Side-chain swaps in a minibinder against an Fe2OG dioxygenase domain

The target is an Fe2OG dioxygenase domain-containing protein from a Rhodospirillaceae bacterium.

Target sequence: MIYPFDDVMSEDKNNEIYNFLLNETQYSYGERDRPHHTPVGMVVELDGTDLGNYLRDVAISKFDKLDGLELQRSYVNLFLPNDRPYFHQDGDVFTCLFYITPQYDIDEGGETQFIVNNIIQGLPPRPARLVVFDGEMWHRATSYRSHPRLTAAVKFEKKK

Starting binder sequence: MSEEEATVEVYTIKTKDGETLLILIYRKGDLVLTGRFINGTLYLTDADSGEEAEPIPLSEEEKRELREKPRETFKKFAERYLEERRR

This is the structural model for those sequences.
Amino acid sequence: MIYPFDDVMSEDKNNEIYNFLLNETQYSYGERDRPHHTPVGMVVELDGTDLGNYLRDVAISKFDKLDGLELQRSYVNLFLPNDRPYFHQDGDVFTCLFYITPQYDIDEGGETQFIVNNIIQGLPPRPARLVVFDGEMWHRATSYRSHPRLTAAVKFEKKK
Amino acid sequence: MSEEEATVEVYTIKTKDGETLLILIYRKGDLVLTGRFINGTLYLTDADSGEEAEPIPLSEEEKRELREKPRETFKKFAERYLEERRR
């Protein structure tokens, strides 16, 4: 249902990815809810990139049910302090979420929230954590209080 | 000995359409104010308010200052904002 894996890459590798994503990529805006609001989050697509391929391979190495499934999409979300993404479902996929931002403090927020039996349950955003979950689960990101939140998502189509 | 000096961190995010988003984070002790400057508009949010970011009116000179000296300019804006809300 929700499968967390810690330390899926070294601290040095995670920091390398973080600095690359902040300094050497170009972002698209997320959708606006209203015309005069800032977009909710920003996105970098990773399909076909070395980073996207690396993250896909890491996910498969940790969760063997992904082996043989087609990649739906891989991308990075950047959320700013006070961004408030809505709860949503990802669909008939396994969603693999990598927590990239290296700062970790429980009081900063940034957890991924899931609705489980009418209870909101949070998964803390430990750097170098991978979480694999059923894309039909209702979930949302929460922003950090005082710094950007970078996560990478790799979604695999479930076989029917 | 702890010190409550105010700091500003600036992140410069490049967009695919060629614009630049400035993310400006003022910290003083437990207080955090976040600024987002894109397309000539500054949006300011208090970390603790729970309210949506609000557009802050800036003169053309203030917009130029923010682009040229974002750290010190945003510190000034943040401290003015805090003074106006002090009670």
């Amino acid at each position: 249902m929700i499968y967390p894996f810690d330390d899926v890459m070294s601290e040095d590798k995670n920091n390398e990815i973080y600095n690359f994503l902040l300094n050497e990529t170009q972002y698209s805006y997320g959708e606006r809810d209203r015309p005069h609001h800032t977009p909710v989050g920003m996105v970098v697509e990773l399909d076909g990139t070395d980073l996207g391929n690396y993250l896909r391979d890491v996910a498969i190495s940790k969760f063997d049910k992904l082996d043989g499934l087609e990649l739906q999409r891989s991308y990075v979300n950047l959320f700013l302090p006070n961004d408030r993404p809505y709860f949503h479902q990802d669909g008939d996929v396994f969603t693999c979420l990598f927590y990239i931002t290296p700062q970790y403090d429980i009081d900063e927020g940034g957890e991924t929230q899931f609705i489980v039996n009418n209870i909101i349950q949070g998964l803390p955003p430990r750097p170098a954590r991978l979480v694999v979950f059923d894309g039909e689960m209702w979930h949302r990101a929460t922003s950090y209080r005082s710094h950007p939140r970078l996560t990478a998502a790799v979604k695999f189509e479930k076989k029917k | 000995m702890s010190e409550e000096e105010a700091t500003v961190e600036v992140y410069t995010i490049k967009t695919k359409d060629g614009e630049t988003l400035l993310i400006l984070i003022y910290r003083k002790g437990d207080l955090v104010l976040t600024g987002r400057f894109i397309n000539g508009t500054l949006y300011l949010t208090d970390a603790d308010s729970g309210e949506e970011a609000e557009p802050i009116p800036l003169s053309e000179e203030e917009k130029r200052e923010l682009r040229e000296k974002p750290r010190e300019t945003f510190k000034k804006f943040a401290e003015r904002y805090l003074e106006e809300r002090r009670r």

All structures and binding outcomes here are computed predictions, and none comes from an experiment.

The first mutant carries I38V in binder strand 3. Its expected effect on affinity is nil relative to the reference, meaning the best design so far, here the starting binder. I38 only grazes target Y29, and the shorter valine makes no lasting contact, so that touch seems dispensable. The swap is not kept.

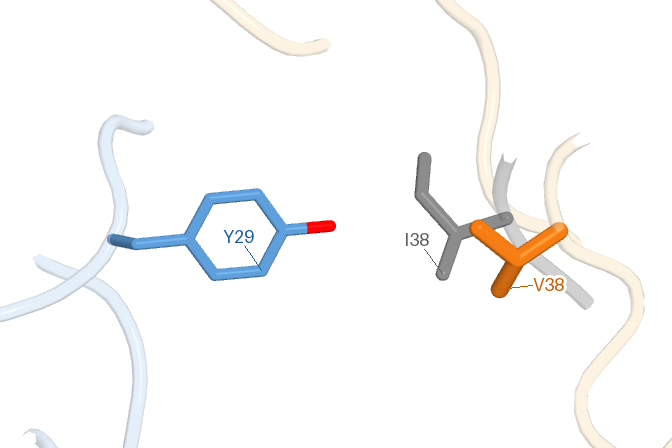
Binder swap I38V near target Y29, with the old side chain in gray, the new one in orange and the target residue in blue. Throughout, dashed lines are the polar contacts of just the one model drawn; the discussion ignores those that don't recur across predictions.

Introduced into binder strand 2, R27Y gives a predicted affinity that is severely compromised. The arginine forms a salt bridge with target E108 and a hydrogen bond to target S146, despite the like charge of target R145 nearby. The mutant cannot be placed reliably, so its contacts are unknown. A rigid ring may be a poor substitute for a flexible, positive chain. R27 stays.

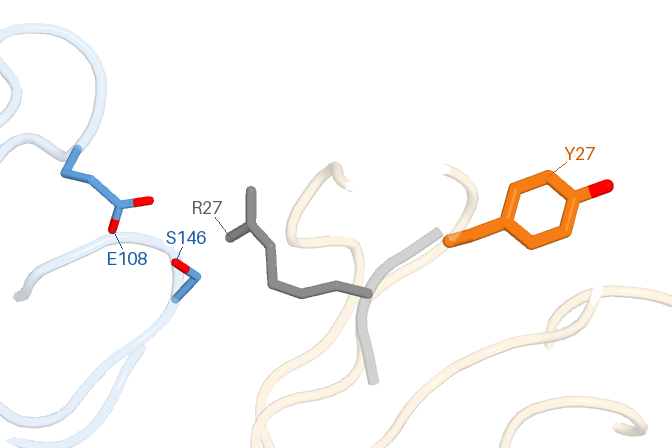
R27Y with target E108 and S146, the mutant overlaid on the reference pose.

Under the binder loop swaps A47L and G50S, modelled binding is worse. Position 47 goes from skimming target N82 and R145 to skimming N82 and R84, while position 50 still brushes R84. Elsewhere, binder V32 and D48 lose their hold on target R145, and binder T34 leaves target P81. Added bulk may shift the binder, though neither swap can be blamed alone. Both are dropped.

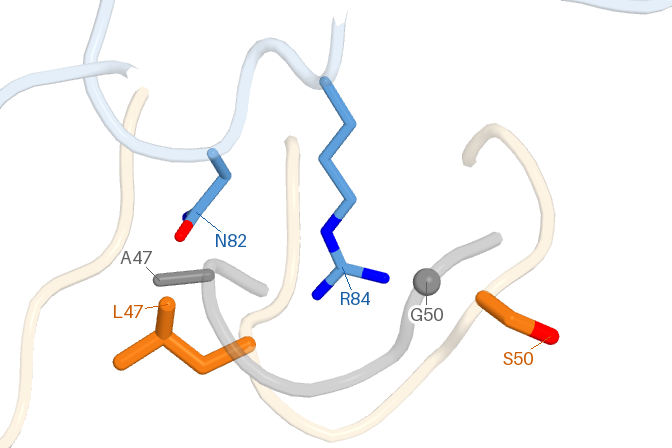
A47L and G50S with target N82 and R84, the old binder overlaid on the new pose.

K14A, in binder strand 1, is evaluated for its effect on binding, and the computed call is neutral. Lysine and alanine make the same backbone hydrogen bond to the backbone of target Y27, which probably explains why the side chain matters little. The reference is unchanged.

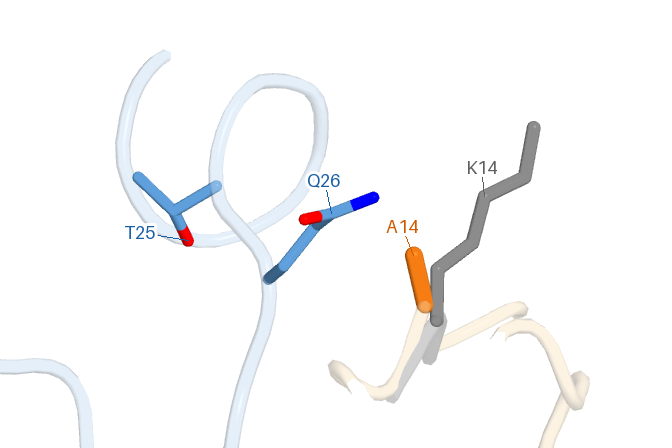
K14A beside target T25 and Q26.

Predicted binding after Y11I, also in binder strand 1, deteriorates sharply. The tyrosine rests against target L22, a helix residue, and P148, in a loop. The mutant has no trustworthy bound structure. A broad aromatic ring plausibly spans these nonpolar residues in a way that a short, branched chain cannot. Y11 stays.

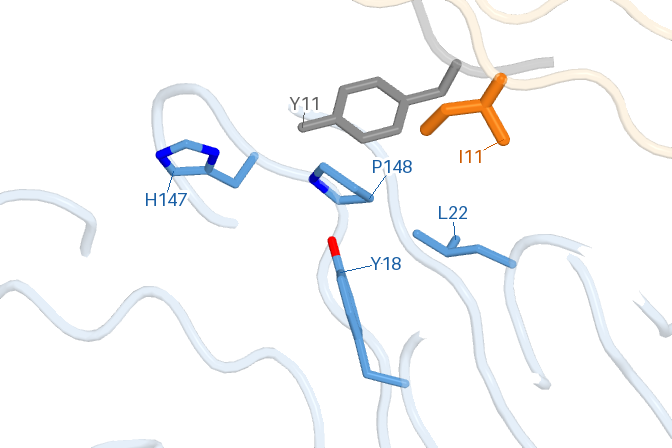
Y11I among target Y18, L22, H147 and P148.

The expected effect on affinity of I23T, in binder strand 2, is strongly detrimental. I23 lies against target L80, and with threonine the binder's placement becomes uncertain. A smaller side chain bearing a hydroxyl is likely a poor partner for leucine. The swap is discarded.

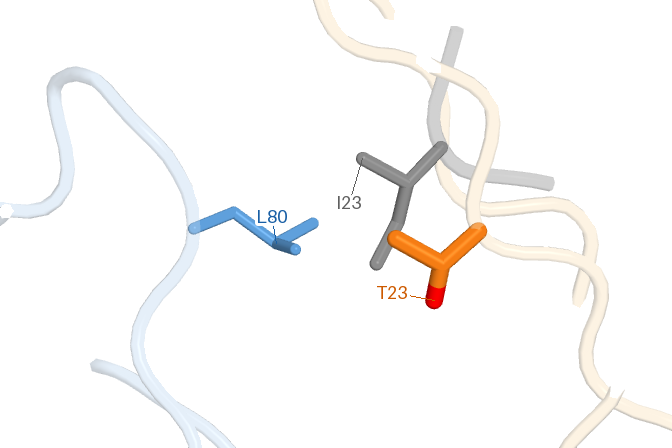
I23T facing target L80.

Introduced into binder strand 3, R36Q improves the predicted affinity. Glutamine gives up the salt bridge to target D83 but still leans on target L80. Binder L21 now reaches L80 too, and binder T34 gains a hydrogen bond to target N82. Removing a long, positive side chain may let the sheet settle better on this loop, outweighing the lost ion pair. This mutant becomes the reference.

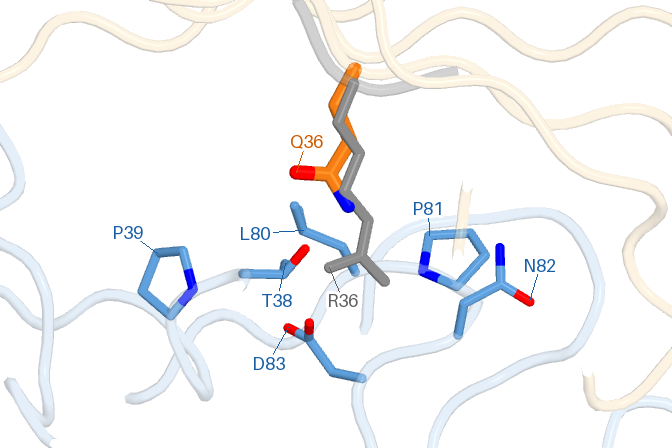
R36Q with target T38, P39, L80, P81, N82 and D83.

Under K16A, in a binder loop, modelled binding is essentially unaffected. Alanine loses the lysine's contact with target Q26 but retains the main-chain hydrogen bond with target Y27. As at binder position 14, the backbone appears to be what counts. K16 remains.

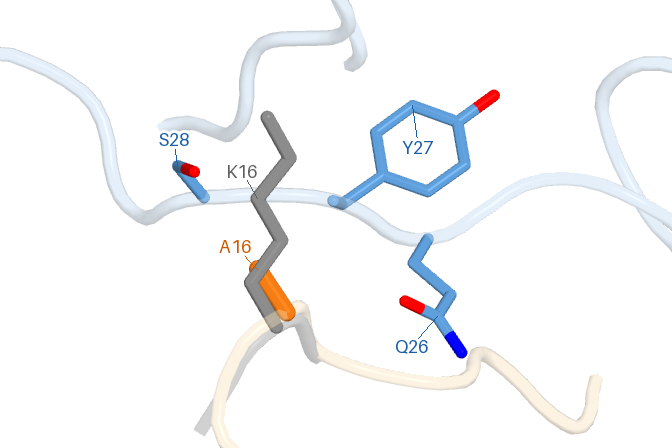
K16A alongside target Q26, Y27 and S28.

Binder swap I23T is evaluated again, now on the Q36 background, and the prediction is highly unfavorable. In this reference, I23 touches target L80 and P148, whereas threonine reaches only L80. A contact gained between binder I13 and target M42 does not compensate. The nonpolar patch seems to need the full hydrocarbon bulk of isoleucine, which stays.

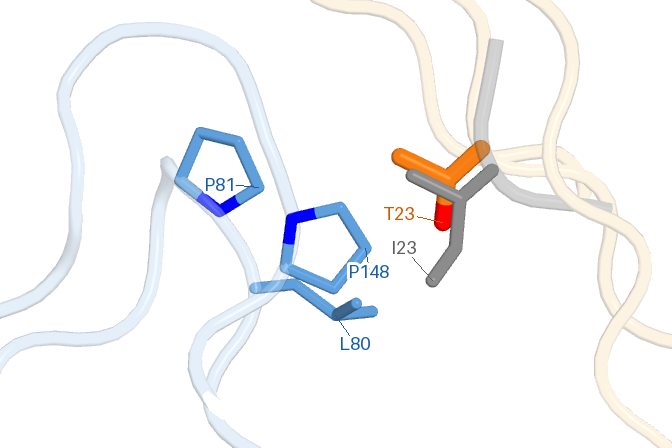
I23T with target L80, P81 and P148.

Computed binding after V32N, in binder strand 3, falls steeply. Valine sits snugly against target R145 and S146, while asparagine hardly reaches them. Binder I25 picks up target H147, but the links from binder L21 to target L80 and from binder T34 to target N82 disappear. Although R145 and S146 are polar, their carbon atoms may offer a surface better suited to a compact nonpolar group than to an amide. V32 is retained.

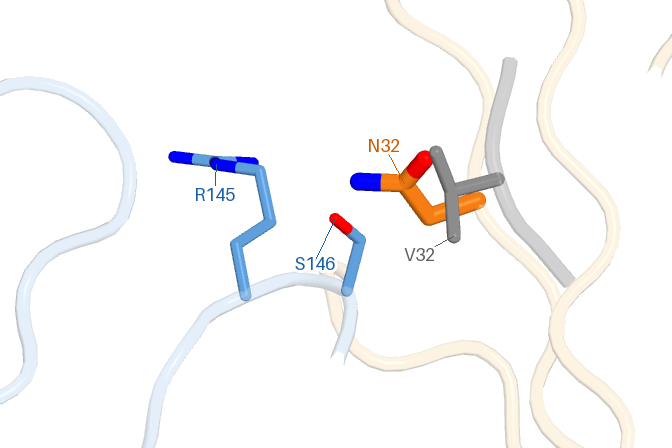
V32N next to target R145 and S146.

The predicted effect on affinity of T34V, further along binder strand 3, is beneficial. Threonine contacts target P81 and hydrogen-bonds to target N82. Valine, similar in shape but with a methyl in place of the hydroxyl, forfeits that bond and nestles against target L80, P81 and N82. Binder I25 gains target P81 and H147, binder I13 trades target L78 for M42, and binder L21 leaves target L80. The leucine and proline of this loop apparently reward nonpolar cover more than the hydrogen bond was worth. T34V joins R36Q in the reference.

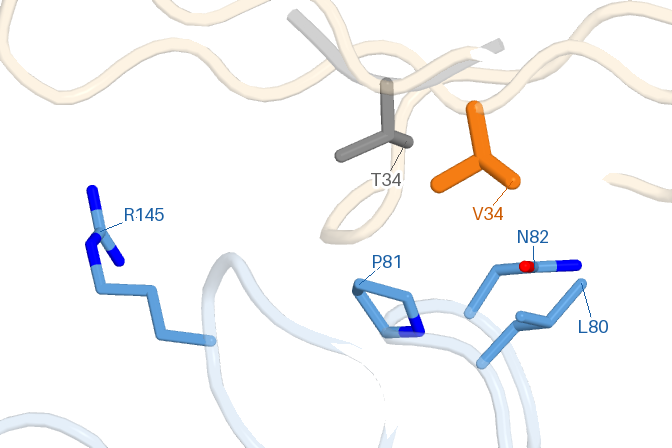
T34V with target L80, P81, N82 and R145.

Introduced together into binder strands 2 and 3, L21K and V32I weaken the expected affinity. Lysine still contacts target M42, and isoleucine still contacts target R145 and S146. The backbones of binder G50 and E51 gain hydrogen bonds to target N82. However, binder D30 loses a salt bridge to target R145, and binder R27 and V34 no longer press against target S146 and L80, respectively. The cause could be a charge beside methionine or crowding at position 32, and this mutant cannot separate them. Neither swap is kept.

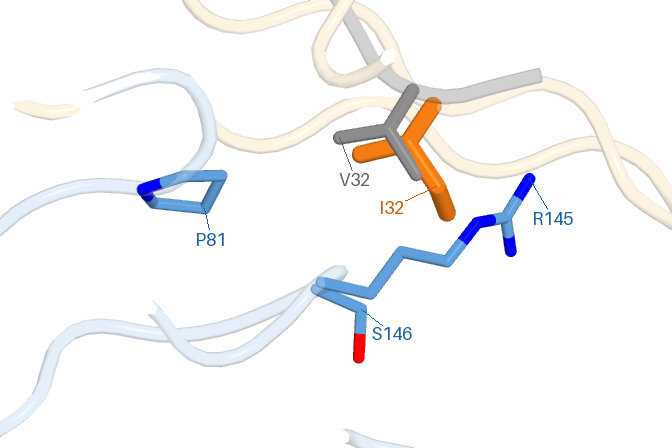
V32I with target P81, R145 and S146.

Under binder swap Y11R, predicted binding is much worse. Arginine holds on to target L22 but not P148, and the salt bridges from binder R27 to target E108 and from binder D30 to target R145 are lost. Together with Y11I, this suggests that the site depends on the flat ring, for which neither length nor hydrophobicity alone substitutes. The reference stands.

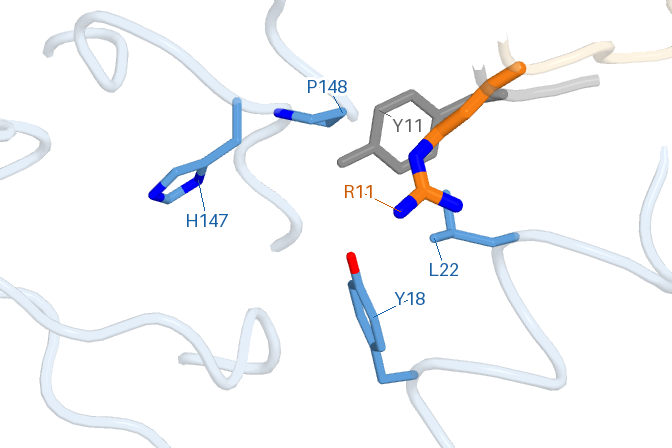
Y11R among target Y18, L22, H147 and P148.

Q36E and T45S, in binder strands 3 and 4, are evaluated as a pair, and the computed call is neutral. Glutamate stays against target L80 and adds a hydrogen bond to target Y29 and a salt bridge with target R32. Serine hydrogen-bonds to target N82, where threonine simply rested, and binder L21 gains contact with target Y29. The new polar bonds may only repay the cost of pulling these groups out of water. The pair is not carried forward.

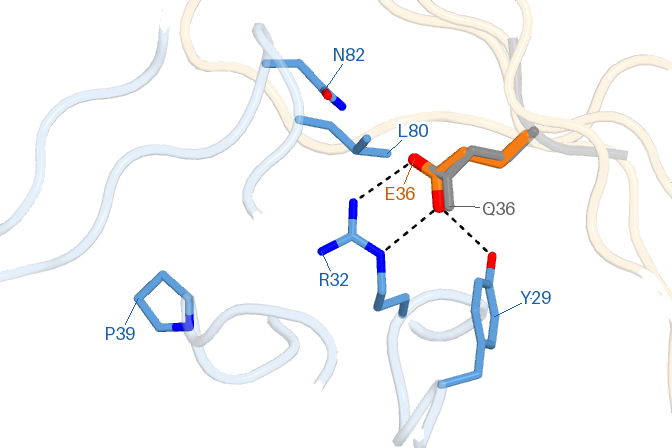
Q36E with target Y29, R32, P39, L80 and N82.

Modelled binding after Y43M, in binder strand 4, remains comparable. The tyrosine lies on target P35, while methionine finds no stable partner. Unlike binder Y11, this ring seems peripheral to the interface. The reference keeps Y43.

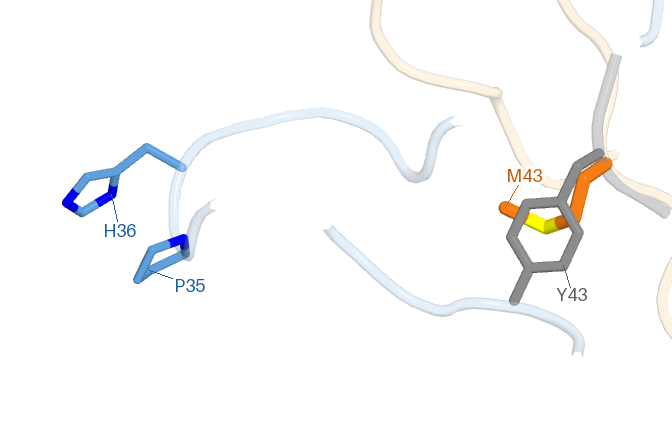
Y43M near target P35 and H36.

No effect on affinity is expected from P55L, in a binder loop. Neither proline nor leucine engages the target consistently, so the added hydrophobic surface presumably has nothing to cover. P55 stays.

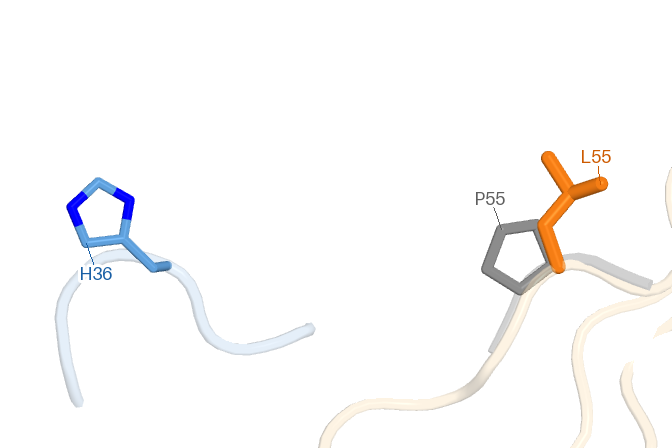
P55L near target H36.

Introduced into binder strands 1 and 2, I13L and R27K give an improved predicted affinity. Position 13 keeps target Y27 and exchanges target M42 for L22, the helix residue that binder Y11 also covers. Lysine at position 27 stays against target S146 and near target R145, but lacks the arginine's salt bridge to target E108 and its hydrogen bond to S146. Binder K16 adds contact with target S28. Leucine may fit the nonpolar patch better, but neither swap is tested alone, so the credit cannot be assigned. The E108 bridge at least appears dispensable in this combination. Both swaps are kept.

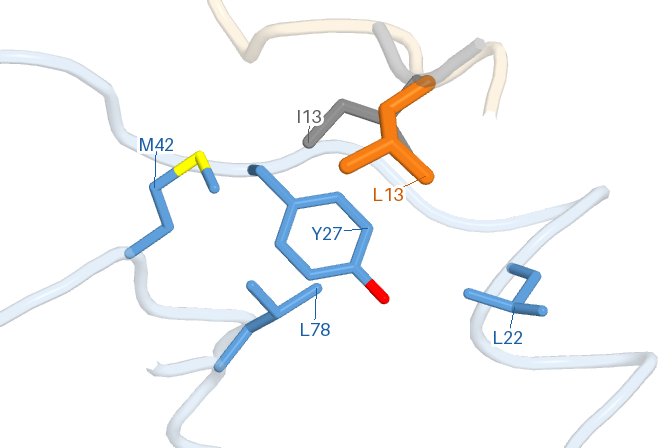
I13L with target L22, Y27, M42 and L78.

The best design overall carries I13L, R27K, T34V and R36Q. It is predicted to bind far better than the starting binder, and its interface is modelled with confidence.

Final binder sequence: MSEEEATVEVYTLKTKDGETLLILIYKKGDLVLVGQFINGTLYLTDADSGEEAEPIPLSEEEKRELREKPRETFKKFAERYLEERRR

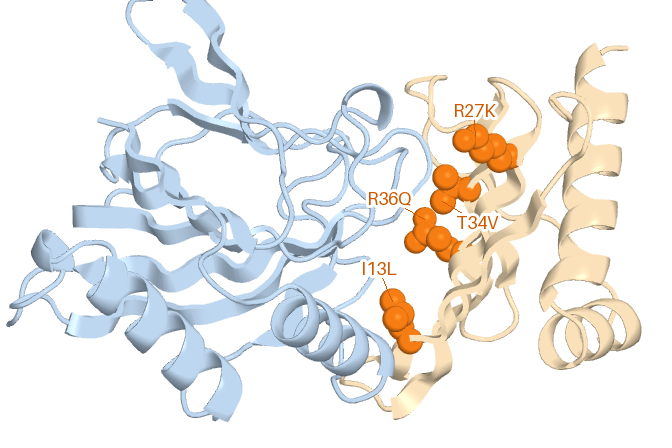
The whole final complex, with the target in pale blue, the binder in pale orange and the side chains changed by I13L, R27K, T34V and R36Q as orange spheres.

For this target, the predictions favor a binder sheet with a largely nonpolar face. On strand 1, they favor tyrosine at position 11, across target L22 and P148, and an aliphatic residue at 13, against target Y27. At the center, they favor isoleucine at 23 on target L80, valine at 32 on target S146, and valine at 34 on target L80, P81 and N82. Binder L21, on target Y29 and M42, and binder I25, on target P81 and S146 to P148, complete this face, though neither is varied on its own.

Around that core, the predictions favor a flexible, positive side chain at binder position 27, and glutamine over arginine at 36, where glutamate is tolerated alongside T45S. Binder positions 14 and 16 hold target Y27 through their backbones and each accepts alanine, while the swaps at 38, 43 and 55 make little difference. The changes to avoid, by these predictions, are removing the ring at 11, placing polar residues at 23 or 32, putting tyrosine at 27, and the pairs A47L with G50S and L21K with V32I. An extra salt bridge or hydrogen bond is a less dependable sign of better predicted binding than a close nonpolar fit.